# Tuning a minibinder against a bacterial phosphate transport regulator

The target is a bacterial phosphate transport regulator, or possibly one domain of it, and the binder is a helical miniprotein of 78 residues.

Target sequence: MPRWRLRLVPRDESFFELFVKQARNIEVAADALLDLISDYRDVEAKASHLRDLEHEGDEMTHEVMRRLNTVFVTPLDHEDIHKITSTLDDVLDHMEAAADLFVLHKIDAPLPEMKAQADVLVLATRAVRQAFETLPHYAQLSRYWIEVNRLENDGDRVYRRAVADIFGGDHRALDVLKWKDIIDELEAAIDRLEDVSDVLEAIALKHA

Starting binder sequence: MLSRKIRKLARYVRRHARQPRGWIRVAVEFIEERQESDDPLSEDEASELVAIFFAAYDEVVKNGGSIDDLFRKLEARA

In silico complex, binder last:
């Protein structure tokens, strides 16, 4: 191939394509976490799969950051790109941490509320992936951040029910502590997805 | 004596976790080691210790506090 034709070939993936790649990986991780909780067997292997997905996501985050440092023209403010990729990485990190805690704490069986939190994560990660797939069509983002905000409200209700159930029952203190550790990681993942939706809303306003 | 146990928990968490996310995990480790020892907590003592831990934990996390804030809150409840 002549050298001048190499300059005409599209370069690496755009920032929008990188965000979709991150969001898709996170959606896969949410599906894997729901599977771990819903079909509670081979838990160490399933948790190891979450760790692999987290490592892949970390590499994607580093790629976005390296590219941000080397290009002059970006489709979004540098601070927005940084916030998007770091917040998406945090979602994945919390999901992997939750999966690891099932192994670390030797949980006998997941609580029903943990499955409900994972159901919210699957729906919210899907909405976030769909939102990034619409870029650069900013006018269409509103239905997705509205959906994520509604899902976060559902997650909050599930979280409050879980806390009430584990503290309100006749449970061993150590079990309560171990369950709360996992419930908090799942809630944190949901909260980070709402943070992504807040960034998407801010971006839509900037490009209105 | 529960107040000594609270102070031991506070020191252990401060030594082993800087970020709020690790505080519960480290508290689990502390209590597990104690329950496997020659002098385990009774279930009533463990329940009270966990309740005190979460009272301090929830207050500190709500306010965006540090490990030092958690340590002080736990010691105040000792």

The site is mostly helical and draws on two stretches of the target, from D93 to H105 and from F167 to E185, with H171 and R172 in a loop. It offers nonpolar side chains, including L104, F167, A173, L174 and L177, alongside the basic R172, K178 and K180 and the acidic D93, D181, D184 and E185. The binder meets this surface with its second and third helices.

All structures here are predictions, and every outcome is computed from their interfaces rather than measured. Each trial makes one mutation in the working design, meaning the best binder so far, and is judged against that design.

## Helix 3 and the surface around target A173

Is there room for a charge beside the target's A173? The binder's A46, in helix 3, only grazes that residue, and A46E replaces its methyl group with a longer, acidic side chain.

The calculation strongly disfavors the mutation and can no longer place the binder on the target with confidence. A light contact need not mean spare room: glutamate may crowd the interface or hold its charge where water cannot easily reach. Alanine stays.

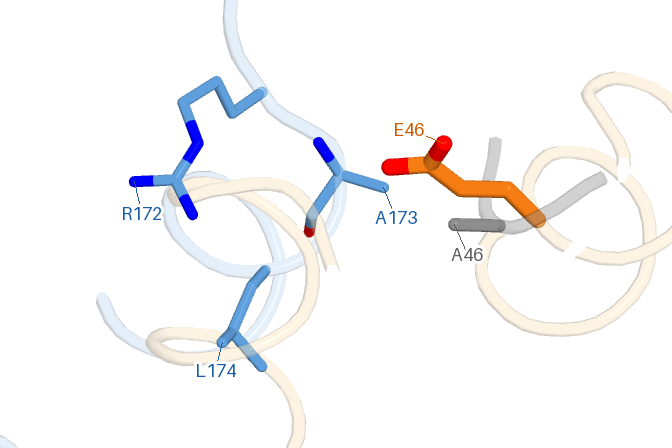
A46E near target R172, A173 and L174, with the old side chain in gray, the new one in orange and the target's residues in blue. Only one of the repeated predictions is pictured each time, with dashes for its possible hydrogen bonds; only those that persist from model to model count as bonds in the text.

What does a hydroxyl do to an aromatic contact? F54Y adds one to a helix 3 ring that rests against the target's F167, L177 and K180.

This trial is also heavily disfavored, and no reliable complex emerges. The ring's surroundings are probably nonpolar, since even lysine offers a long hydrocarbon stem. A hydroxyl there could lose its water without gaining a hydrogen bond partner, or simply fail to fit.

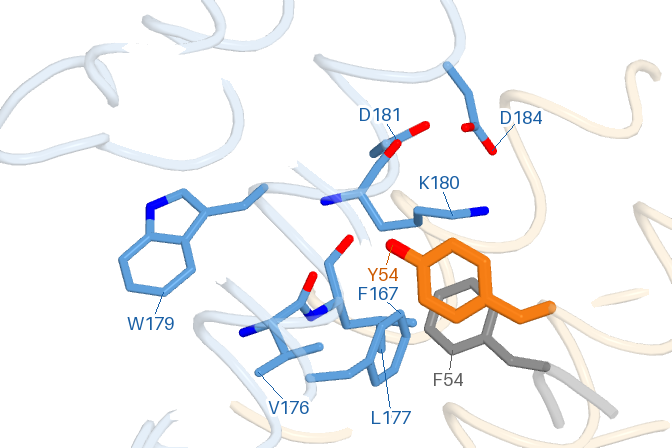
F54Y with nearby target residues, including F167, L177 and K180.

How does a small, uncharged polar group fare at binder position 46? A46S adds just an oxygen to the alanine that brushes target A173.

Serine is disfavored by a wide margin, leaving the binding arrangement uncertain. Charge therefore cannot explain both results at this position. A likelier common cause is that the spot tolerates little extra bulk or polarity, and serine's weaker preference for helices may add to the cost.

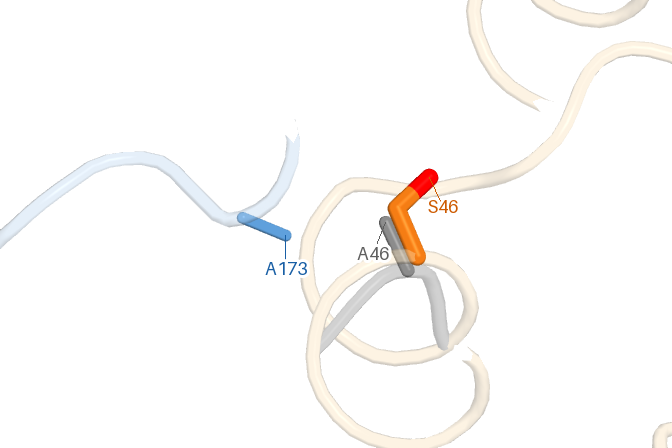
A46S beside target A173.

## Helix 2 and the contact with the target loop

Can an aromatic ring stand in for a charge pair? The binder's E32, in helix 2, lies against target L174 and forms a salt bridge with target K178. E32Y offers more packing surface but no negative charge.

The calculation strongly disfavors the exchange and yields no trustworthy placement. Losing the attraction to K178 is a plausible cause, although the ring's bulk could matter too.

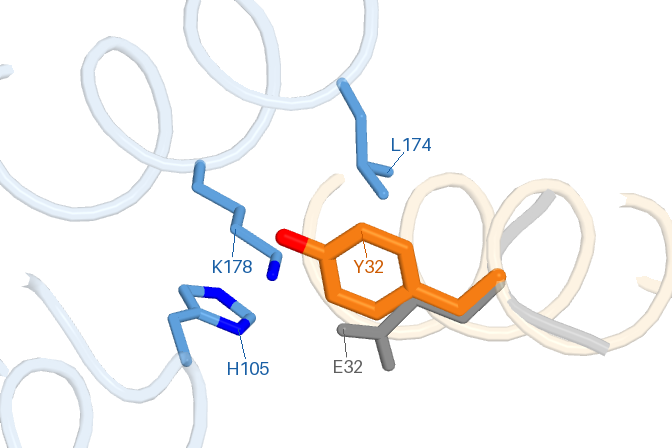
E32Y with target H105, L174 and K178.

What happens when a large ring faces the target's loop? E43W replaces a helix 3 glutamate that leans on target R172 and hydrogen bonds to the backbone of target A173.

Tryptophan is sharply disfavored, and the model finds no convincing way to dock the variant. A carboxylate can accept a hydrogen bond from a backbone NH and complement a nearby arginine's charge. Tryptophan can do neither, which probably removes an anchor.

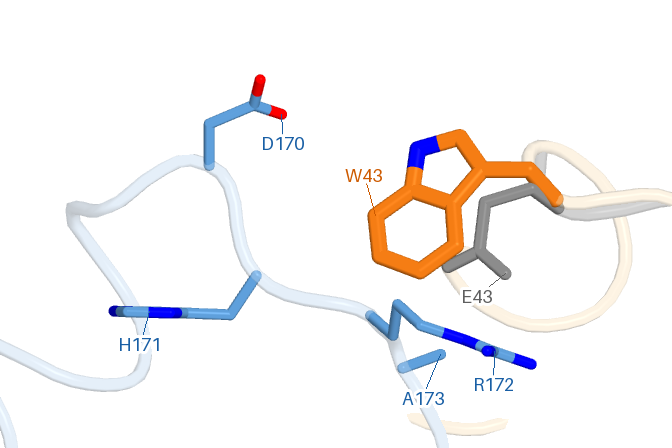
E43W near target D170, H171, R172 and A173.

Does a position with mixed neighbors prefer a charged side chain? The binder's I24, in helix 2, nestles against the target's L177, K180 and D181, and I24E makes it acidic.

The mutation is strongly disfavored by the calculation, with no dependable bound structure. Although K180 might seem a partner for glutamate, D181 would tend to repel it, and the nonpolar fit against L177 would likely suffer.

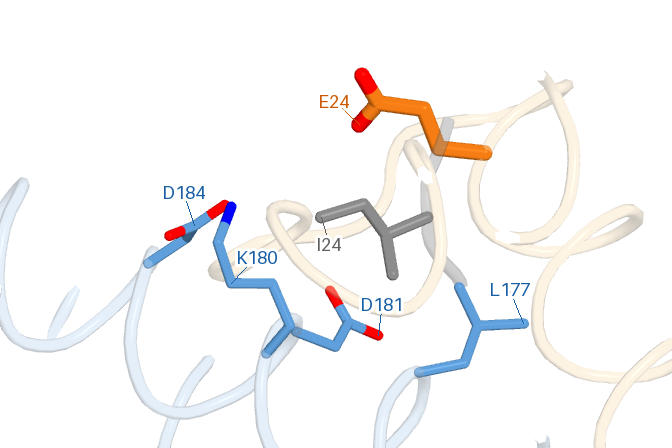
I24E among target L177, K180, D181 and D184.

Would a flexible side chain of roughly glutamate's size suit the loop? E43M puts methionine at the binder position that touches target R172 and bonds to the A173 backbone.

It too is heavily disfavored, and the binder's position becomes uncertain. With both a bulky ring and a slender chain faring badly, the missing carboxylate is a better explanation than size alone.

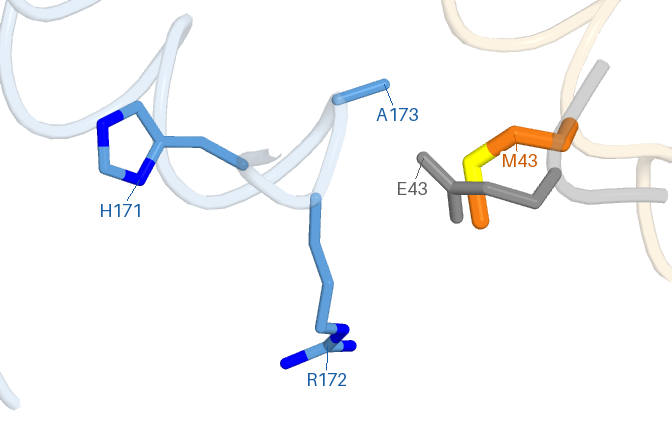
E43M beside target H171, R172 and A173.

What follows from reversing a charge on helix 2? R21E changes the binder arginine that forms salt bridges with the target's D93 and E185.

The calculation disfavors the reversal by a large margin and settles on no credible complex. An acid placed between these target acids presumably turns attraction into repulsion. The working design is still the starting sequence.

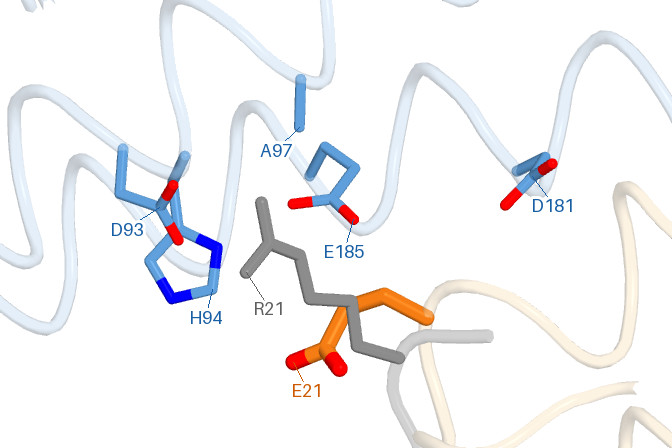
R21E with surrounding target residues, including D93, H94 and E185.

How does a nonpolar contact respond to trimming? The binder's I31, in helix 2, sits against target L174, and I31V removes one carbon while keeping the branched shape.

The calculation favors this mutation, and I31V enters the working design. Valine keeps the contact with L174 and also meets target L177. Because a shorter side chain gains a neighbor, the helix may be settling more snugly against the leucines.

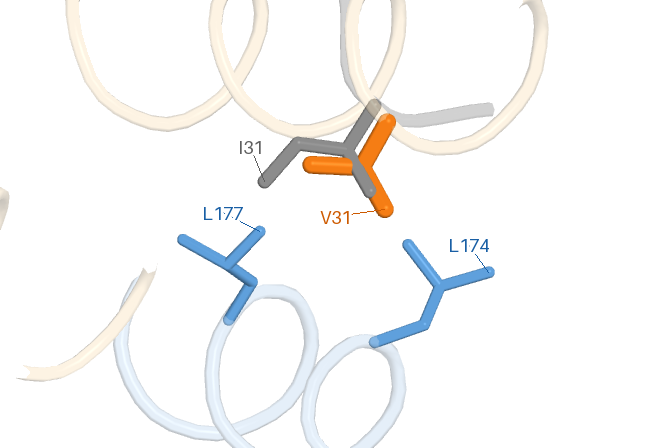
I31V with target L174 and L177.

## The loop contact and the supporting helix 1

With V31 in place, does binder position 46 respond differently to an acid? A46E is tried on the new working design, where the alanine still only skims target A173.

Once more it is strongly disfavored, and the complex cannot be modelled with confidence. The change in helix 2 apparently does nothing to accommodate a long, charged side chain here.

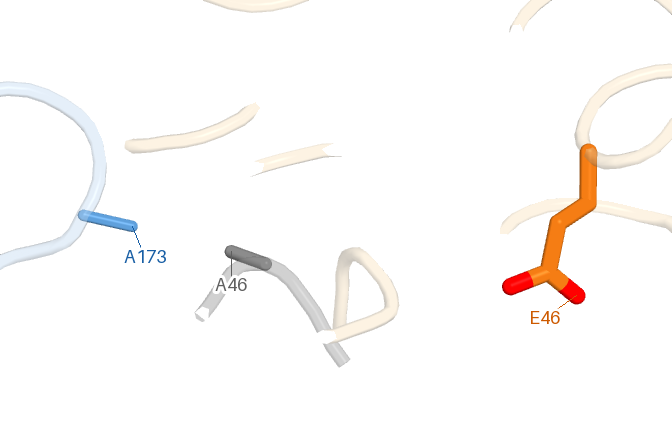
A46E beside target A173.

What if that side chain is removed altogether? A46G takes away the binder methyl group that lightly touches target A173.

Glycine is disfavored, though less severely than glutamate or serine. It still grazes A173, but the binder's E43 loses both its packing against target R172 and its hydrogen bond to the A173 backbone. Glycine may loosen helix 3 about a turn from E43. Alanine, which is small, nonpolar and comfortable in a helix, seems to offer a combination that none of the three substitutes matches, and it stays.

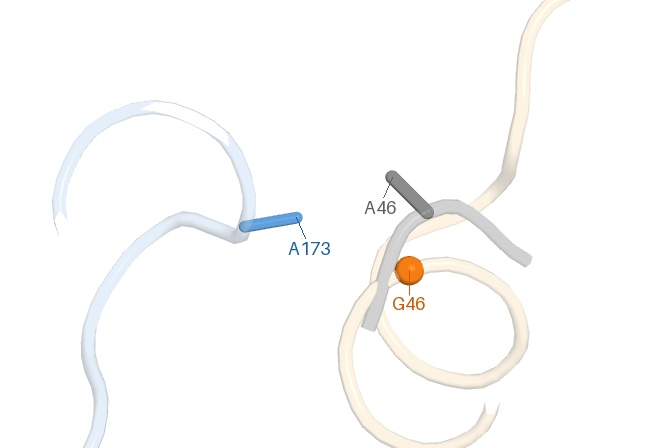
A46G beside target A173.

Can a residue outside the interface matter? V13I adds a carbon to a valine in binder helix 1 that has no lasting contact with the target.

The mutation is favored by the calculation and joins I31V in the working design. Isoleucine makes no consistent target contact either, so the contacts do not explain the gain. Better packing within the binder or a steadier helix is possible.

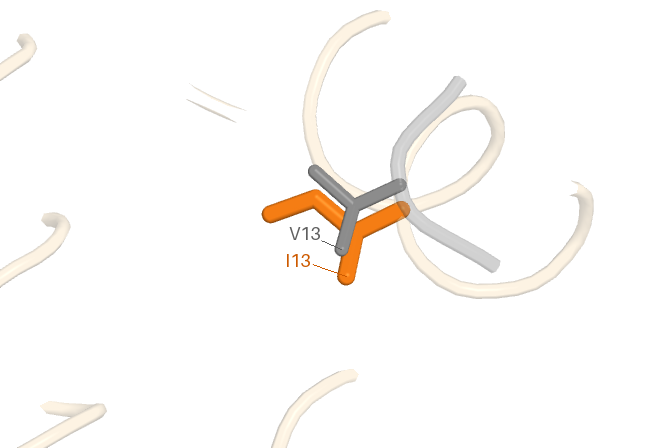
V13I, with no target residue close enough to be drawn.

How does methionine fare at the loop in this updated binder? E43M now replaces a glutamate that forms a salt bridge with target R172, besides lying against it and bonding to the backbone of target A173.

The calculation again strongly disfavors it. Methionine keeps no regular contact with the target, and over on helix 2 the binder's R21 stops packing against target E185. This supports the idea that the carboxylate holds helix 3 to the loop, and suggests that its loss is felt across the interface. E43 is retained.

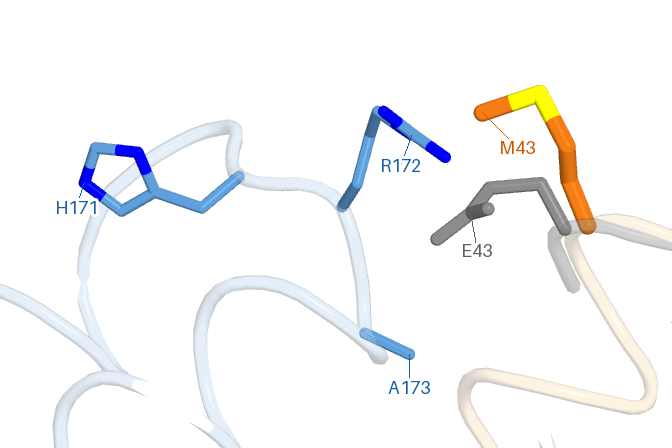
E43M near target H171, R172 and A173.

What does a charge reversal do near the binder's N terminus? R4E changes a helix 1 arginine that has no persistent partner on the target.

This reversal is favored, so the working design now carries R4E/V13I/I31V. The glutamate also makes no steady contact, leaving the result without a direct explanation at the interface. An acid near the start of a helix can complement the helix dipole, and it might ease repulsion among the many basic residues of helix 1.

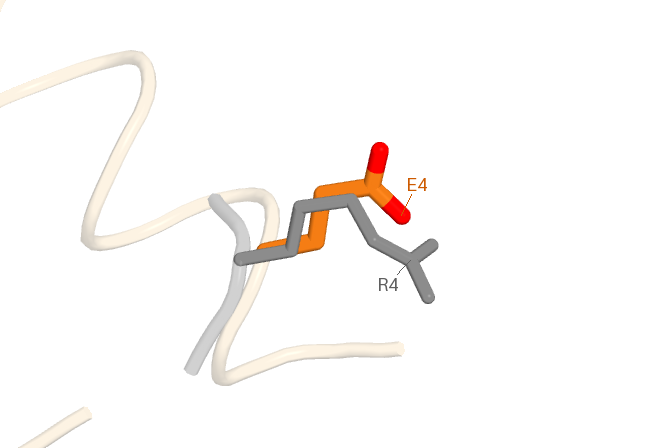
R4E, with no target residue near enough to be shown.

## The target's leucine patch and binder helix 4

Do the accumulated mutations alter what binder position 32 accepts? E32Y is repeated, this time on a glutamate that rests against both L174 and K178 of the target while forming its salt bridge with K178.

Tyrosine remains heavily disfavored, and again no reliable binding arrangement appears. The same result in two backgrounds strengthens the inference that a flexible acid suits this lysine better than a neutral ring does.

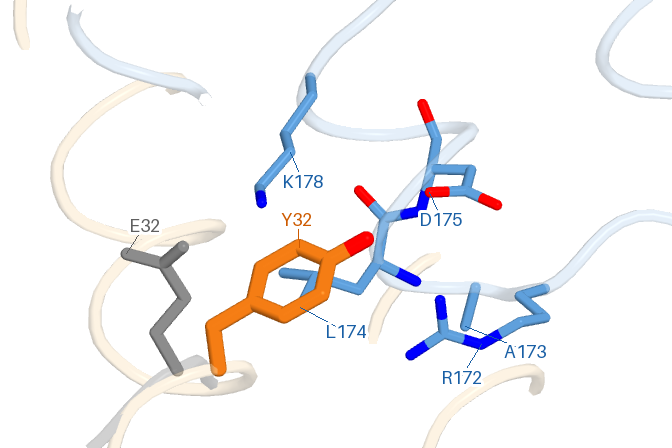
E32Y with nearby target residues, including L174 and K178.

Is there space for one more carbon against the target's A173 and L177? The binder's V50, in helix 3, touches both, and V50I enlarges it while keeping it nonpolar.

The calculation strongly disfavors this modest change. Isoleucine touches the same target residues, and the binder's D58 gains a salt bridge with target K180, but its E32 no longer packs against target K178. These shifts do not clearly account for so large a penalty. The extra carbon may wedge a close-fitting surface apart, at a cost the new salt bridge cannot repay. Valine stays.

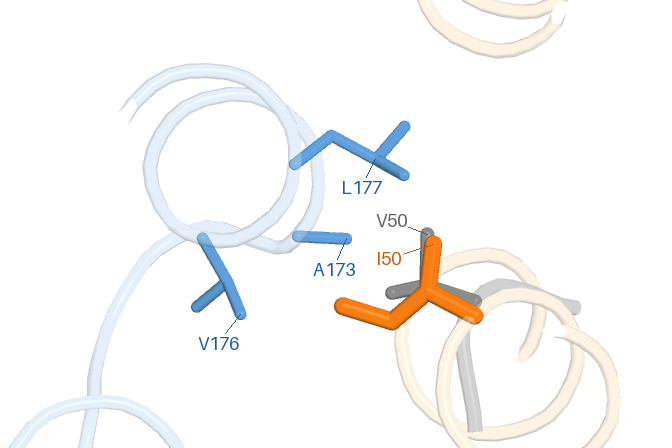
V50I with target A173, V176 and L177.

Does the length of an acidic side chain matter in binder helix 4? D68E keeps the charge and adds a methylene at a position with no sustained target contact.

The mutation is disfavored by the calculation and is not kept. Glutamate does not engage the target steadily either, yet the binder's E32 loses its packing against target K178. An indirect shift in the fold is conceivable, but the contacts do not show how it would arise.

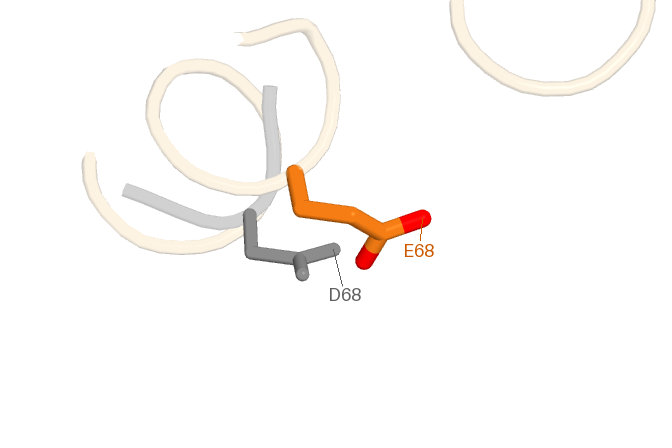
D68E, with no target residue close enough to appear.

## The interface as a whole

The best design overall is R4E/V13I/I31V. The calculation strongly favors it over the starting binder, and its interface is predicted with confidence. Of its mutations, only I31V is in steady contact with the target.

Final binder sequence: MLSEKIRKLARYIRRHARQPRGWIRVAVEFVEERQESDDPLSEDEASELVAIFFAAYDEVVKNGGSIDDLFRKLEARA

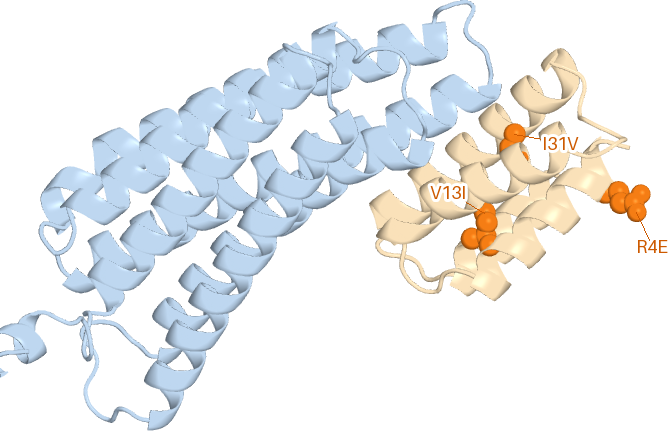
The final complex, with the target in pale blue, the binder in pale orange and the side chains that differ from the start as orange spheres.

Against this target, the predictions favor a closely fitted nonpolar center built around the target's L177, which the binder's I24, V28, V31, V50, F53 and F54 all touch. Exact size matters, with valine preferred to isoleucine at both 31 and 50, and phenylalanine to tyrosine at 54. The binder's V28 and F53, like its R25 against target L104, are never mutated, so their best side chains remain unknown.

Around that center, the predictions favor complementary charges: arginine at binder position 21 for the target's D93 and E185, glutamate at 32 for its K178, and glutamate at 43 for its R172 and the A173 backbone. The starting links from binder Y57 to target D184 and from binder D58 to target K180 are absent from the final interface and appear less important. In supporting positions, the binder does best with alanine at 46, glutamate at 4, isoleucine at 13 and aspartate at 68, among the residues tried.

For predicted binding, the things to avoid are adding polarity or bulk to the nonpolar center, replacing the small alanine at 46, and removing or reversing the charges at binder positions 21, 32 and 43.